# Side-chain substitutions in a minibinder against FliJ

The starting design was a 70-residue minibinder that rested mainly through its second helix on the flagellar protein FliJ from Campylobacterota.

Target sequence: MIKEIHVKQIRIRYIRVLEKFFTRTVSLLKLENFDHELFKKRTLKNYEEMQKAEEIELYSSYMTDVKNFIEKTMQFVNEHSKTFENERAILLKDANLLQKEKKSQSYSKDKHKHKKFNDEY

Starting binder sequence: SEYLTPEERERLIRRVRRNIAFLKRKENWMYYYKNKRILRKLLRGPRPLTPSDRATLAATGQMIREDEAQ

A model of the two together, with the target as the first chain:
């Protein structure tokens, strides 16, 4: 019974909350005075907020990779590692790769935005 | 897909509430919030669980069984 417009709205909202989490995480990882306890606290709050949105299938490889990054972040947060500096370095490397992938995907999306927006978000 | 019966829904709600209590005690916040999302869905209505929801419940069940074996 879900109409195509309703499904698109759900997907747009879900993508936005995933990207918001990603952007906030990168900002926290890049703080000069990085504090891993603050990072964990803020990340948990951001994850709770993200989980309020309705989940829907993602079709782009970029958005799938963003979702995987989020899960990896949460796995690190749950492990309570004393050596979070290794985890921070891993996440920063992953984020850099995702940001490069985003530029490539955004250019393609903008060029085909009208048609892709209906089927491949 | 097929909607949950009232009995199935009630069993799932009880299971998810127990999962949430366990996950809070273990401070497993990723699965805590994933289970809370499932609880919200179950409280809204009888819609079936998605594959993602079922995977979350399976993983949580495994965690509980492993904890009980200790």

All structures and binding effects described here came from prediction, not from laboratory measurement.

Binder W29, M30 and Y33 packed against a helical surface formed by target L44, Y47, E48, E71 and M74. At one end, binder N28 and the backbone of W29 hydrogen-bonded to target N78. At the other, binder R37, R40 and S52 made polar contacts with target Q51 and E55, while K34 paired with target E71 in between. Each variant altered the binder and was compared with the incumbent, the best design up to that point.

## 1. Y33L+R37N

With Y33L+R37N, predicted binding improved over the starting design. Leucine gave up the tyrosine's hydrogen bond to target E48 but kept its packing on Y47 and E48 and also reached L44. Asparagine preserved the packing and backbone hydrogen bond at target Q51, while losing the side-chain bond and the E55 salt bridge.

Elsewhere, binder K36 paired with target E48, and the backbones of E27 and M30 bonded to target H80 and N78. Binder M30 lost target Y47, and R40 its bond to Q51. The shorter side chains may have let the helix settle better, although neither was tested alone. Both were carried forward.

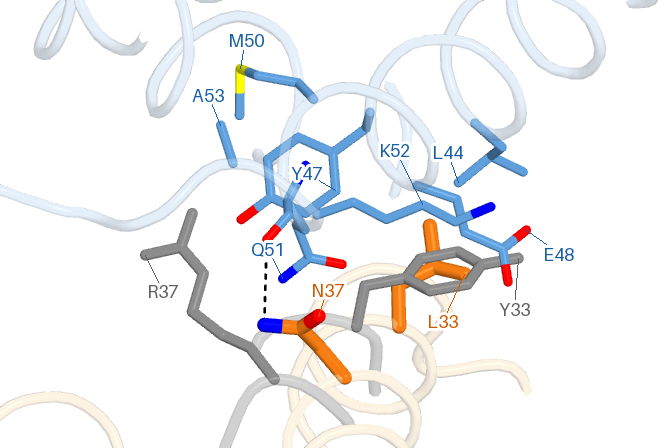
Y33L+R37N beside target L44, Y47, E48 and Q51, with old side chains gray, new ones orange and target residues blue. Dashes in these pictures mark polar contacts in a single prediction; the discussion ignores those that don't recur across predictions.

## 2. L23A+M30W

L23A+M30W represented a predicted gain for binding. Position 23, in the first helix, made no lasting target contact before or after. At position 30, tryptophan retained methionine's packing on target M74 and Q75, extended it to Y47 and N78, and hydrogen-bonded to Y47 in place of the backbone bond to N78. The broad indole, with its ring NH, plausibly suited this partly polar surface, though a contribution from A23 could not be excluded. This variant became the incumbent.

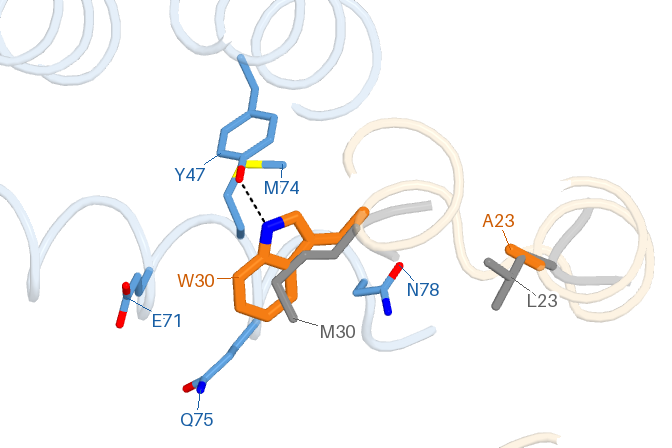
L23A+M30W, shown with target Y47, M74, Q75 and N78.

## 3. W30Q+K36R

W30Q+K36R was predicted to make a much looser binder than the incumbent. The variant could not be placed reliably, so its contacts were unknown. Glutamine lacked the aromatic face that had covered target Y47 and M74, whereas arginine kept the charge that had paired with target E48. Losing the ring seemed the likelier cause.

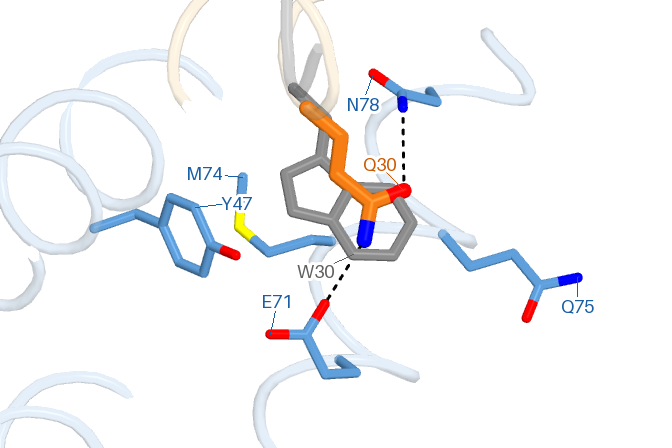
W30Q among target Y47, M74, Q75 and N78.

## 4. W30M+N37R

After W30M+N37R, computed affinity worsened sharply. Methionine still packed on target M74 and Q75 but no longer engaged Y47 or N78. Arginine recovered the salt bridge to target E55 and packed on Q51, without asparagine's backbone hydrogen bond. Binder K34 regained target E71, while R40 lost its packing on target K52. The restored charge pairs apparently could not offset these losses.

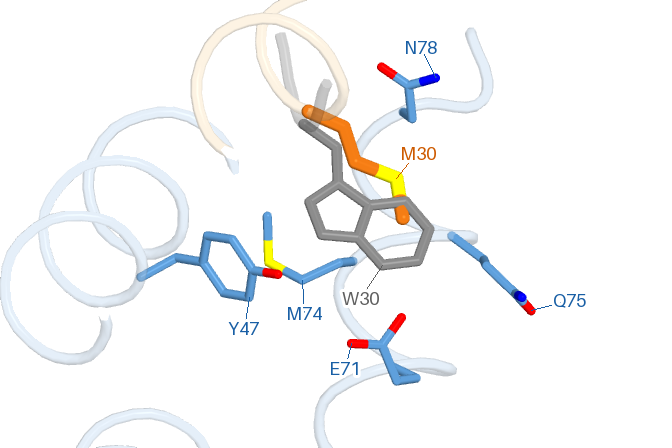
W30M beside target Y47, M74 and Q75.

## 5. N28A+L33R

With N28A+L33R, predicted binding deteriorated steeply, and no dependable pose emerged. Alanine removed the loop amide that had bonded to target N78, and arginine put a charge where leucine had packed on target L44, Y47 and E48. Either could have been responsible.

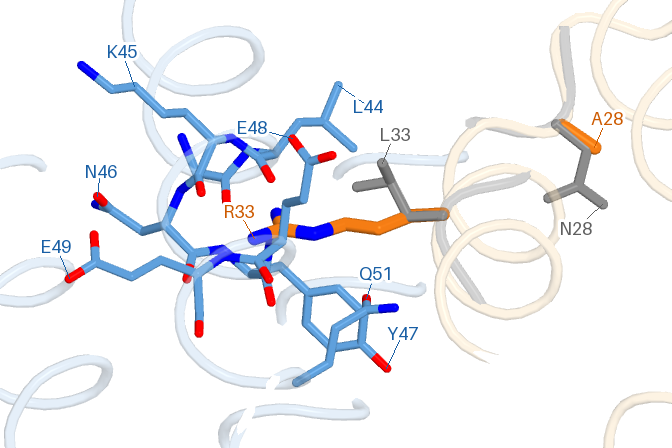
N28A+L33R laid onto the earlier design's pose, near target L44, Y47 and E48.

## 6. W30I+L33K

W30I+L33K amounted to a large loss in modelled binding, with the binder's position unresolved. Both residues that had packed on target Y47 were replaced. Isoleucine was probably too small to span the tryptophan's site, and lysine may have been costly to bury beside target L44.

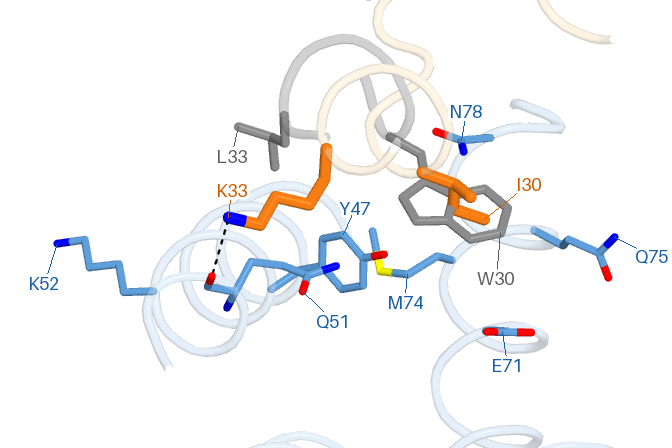
W30I+L33K with target Y47, Q51, M74 and N78.

## 7. R40I

R40I was expected to loosen binding greatly. Arginine had packed on target K52 at the end of the interface, and without it no convincing complex formed. A short, branched, nonpolar side chain may have suited this polar edge poorly, but one packing contact did not explain so large an effect.

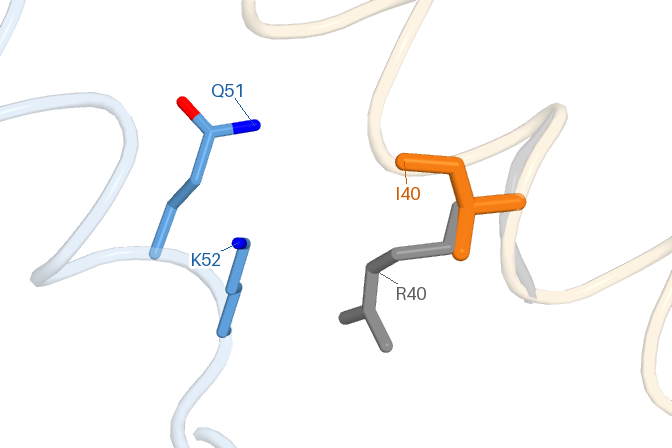
R40I laid onto the earlier design's pose, beside target Q51 and K52.

## 8. L33W+R40K

For L33W+R40K, predicted affinity fell markedly and the docking was uncertain. Tryptophan may have crowded the leucine's site against target L44, Y47 and E48. Lysine preserved the charge near target K52 but not arginine's flat guanidinium group, so it could not be assumed harmless.

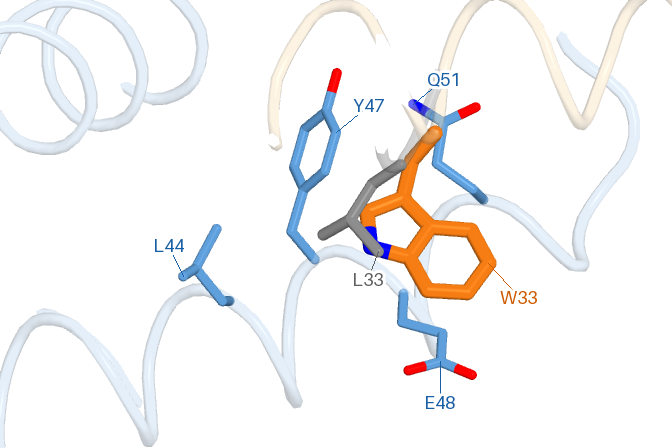
L33W against target L44, Y47, E48 and Q51.

## 9. E27A+L33F

With E27A+L33F, modelled binding declined severely, leaving no trustworthy arrangement. Binder E27, in the loop, had only grazed target N78 and H80. Suspicion therefore fell more on phenylalanine, whose rigid ring may have fitted less well than leucine against target L44 and Y47.

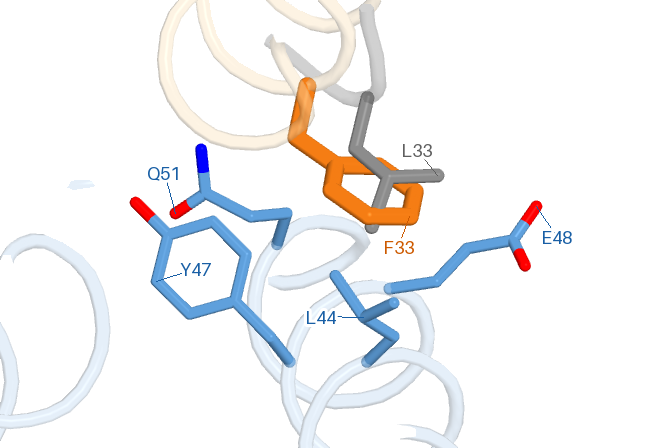
L33F next to target L44, Y47, E48 and Q51.

## 10. P48K

P48K proved a gain for predicted binding. Neither proline nor lysine at this binder loop position held a persistent contact with the target, so the contacts did not explain the result. Altered loop flexibility or added positive charge might have acted indirectly. The substitution was carried forward.

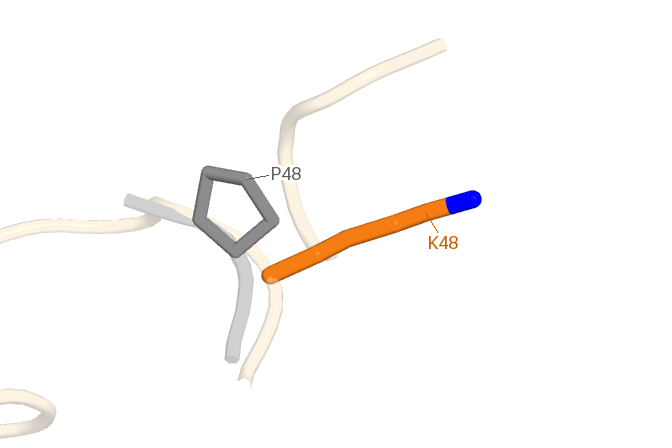
P48K, with no target residue close enough to be drawn.

## 11. N28M+L33R

N28M+L33R gave what was predicted to be a far looser binder, with no settled binding mode. Methionine could not reproduce the amide's hydrogen bond to target N78. As in variant 5, arginine at position 33 was not rescued by the nearby target E48, although position 28 had again changed with it.

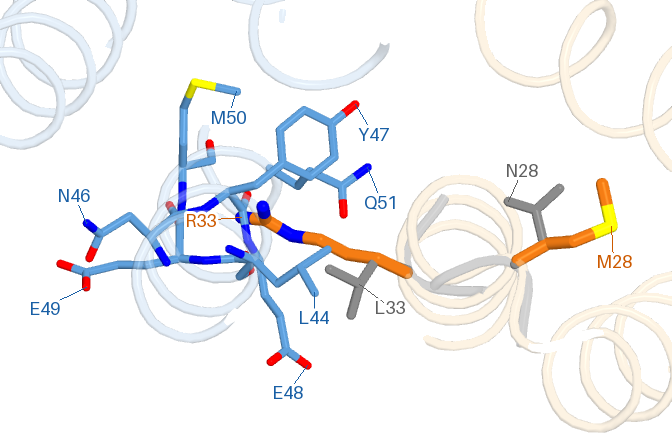
N28M+L33R laid onto the earlier design's pose, near target L44, Y47 and E48.

## 12. L33E+N37D

Following L33E+N37D, computed affinity dropped heavily, and the complex was poorly defined. Glutamate replaced a hydrophobic contact with a charge likely to repel target E48. Aspartate kept asparagine's shape but lost the amide donor that presumably bonded to the backbone of target Q51.

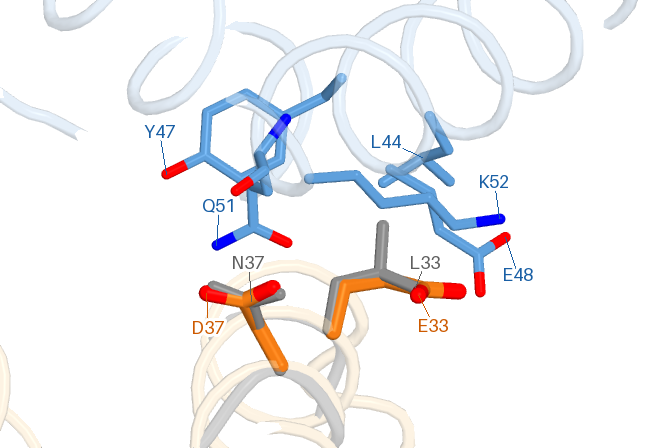
L33E+N37D laid onto the earlier design's pose, facing target L44, Y47, E48 and Q51.

## 13. K34E

With K34E, predicted binding deteriorated substantially. Lysine had only brushed target Y47 and Q51, whereas glutamate hydrogen-bonded to both and packed on Y47. Binder N37, however, lost its bond to the Q51 backbone. The new contacts may have disturbed a more useful one, or the acid may have been repelled by target E71.

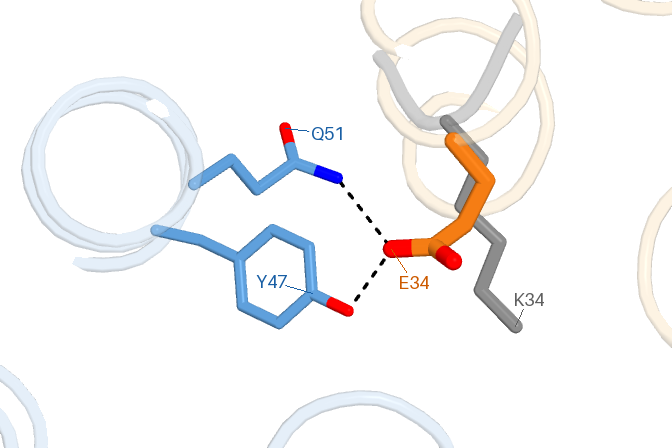
K34E beside target Y47 and Q51.

## 14. E27R+R40F

E27R+R40F was a major predicted loss for binding and yielded no credible pose. Binder E27 had bonded to target H80 through the backbone, which a charge reversal could have disturbed indirectly. Phenylalanine, like isoleucine earlier, put a nonpolar group in place of the arginine that had packed on target K52.

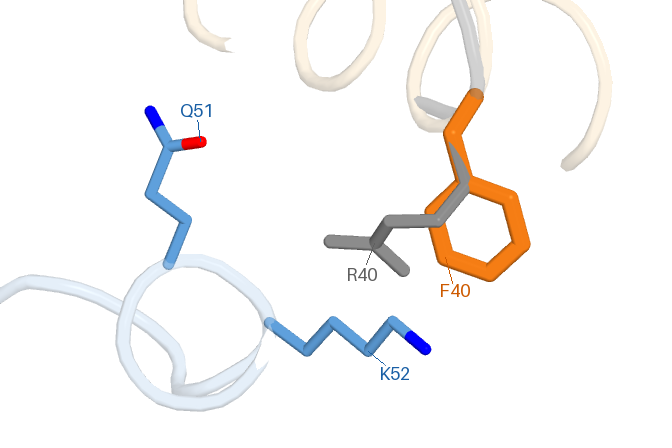
E27R+R40F laid onto the earlier design's pose, with target Q51 and K52.

## 15. K34M+R40E

K34M+R40E was modelled as binding much more loosely, with its orientation undetermined. Methionine removed the charge from a lysine lying lightly against target Y47 and Q51. Glutamate might have paired with target K52, but no benefit appeared. Losing two positive charges may have weakened attraction to this glutamate-bearing face.

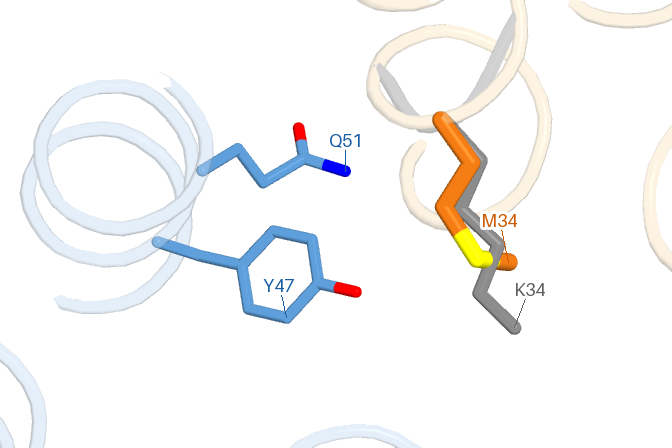
K34M laid onto the earlier design's pose, near target Y47 and Q51.

## 16. W29T+N37T

With W29T+N37T, expected affinity worsened greatly, and the binder found no clear placement. Threonine offered little of the surface with which W29 had covered target L44, and at position 37 it may have been too short to reach the Q51 backbone. The two effects could not be separated.

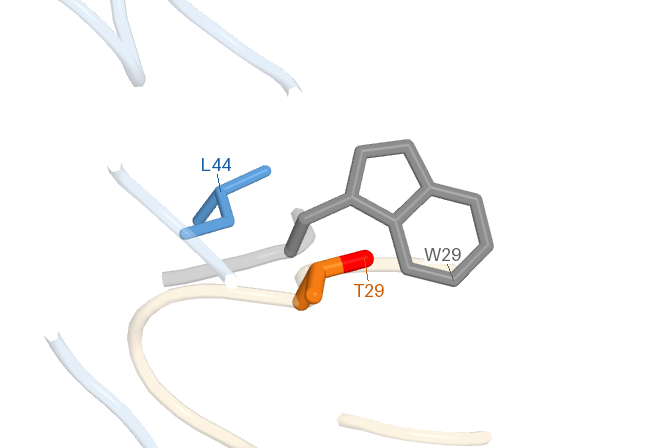
W29T next to target L44.

## The final design and what FliJ favored

The best design was variant 10, which combined L23A, M30W, Y33L, R37N and P48K. Its predicted binding was far better than that of the start, and its interface was modelled with confidence.

Final binder sequence: SEYLTPEERERLIRRVRRNIAFAKRKENWWYYLKNKNILRKLLRGPRKLTPSDRATLAATGQMIREDEAQ

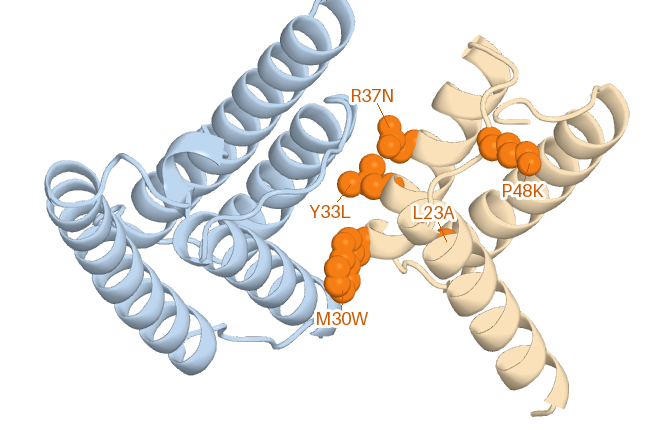
The final complex, with the target pale blue, the binder pale orange and side chains differing from the start as orange spheres.

The predictions favored a hydrophobic core on the binder's second helix: W29 over target L44, a large aromatic donor at position 30 spanning target Y47, M74, Q75 and N78, and a compact leucine at position 33 against target L44, Y47 and E48. Around it, they favored the E27 backbone and N28 amide at target H80 and N78, lysine 36 opposite target E48, a short amide at position 37 for target Q51, and arginine 40 along target K52. Lysine was also preferred at position 34 and, away from the interface, at position 48.

They argued against smaller residues at positions 29 and 30, charged or aromatic residues at 33, an acid at 34, and replacement of N28, N37 or R40. Among these, only K34E and R40I were tested alone, so the remaining cautions rested on paired substitutions.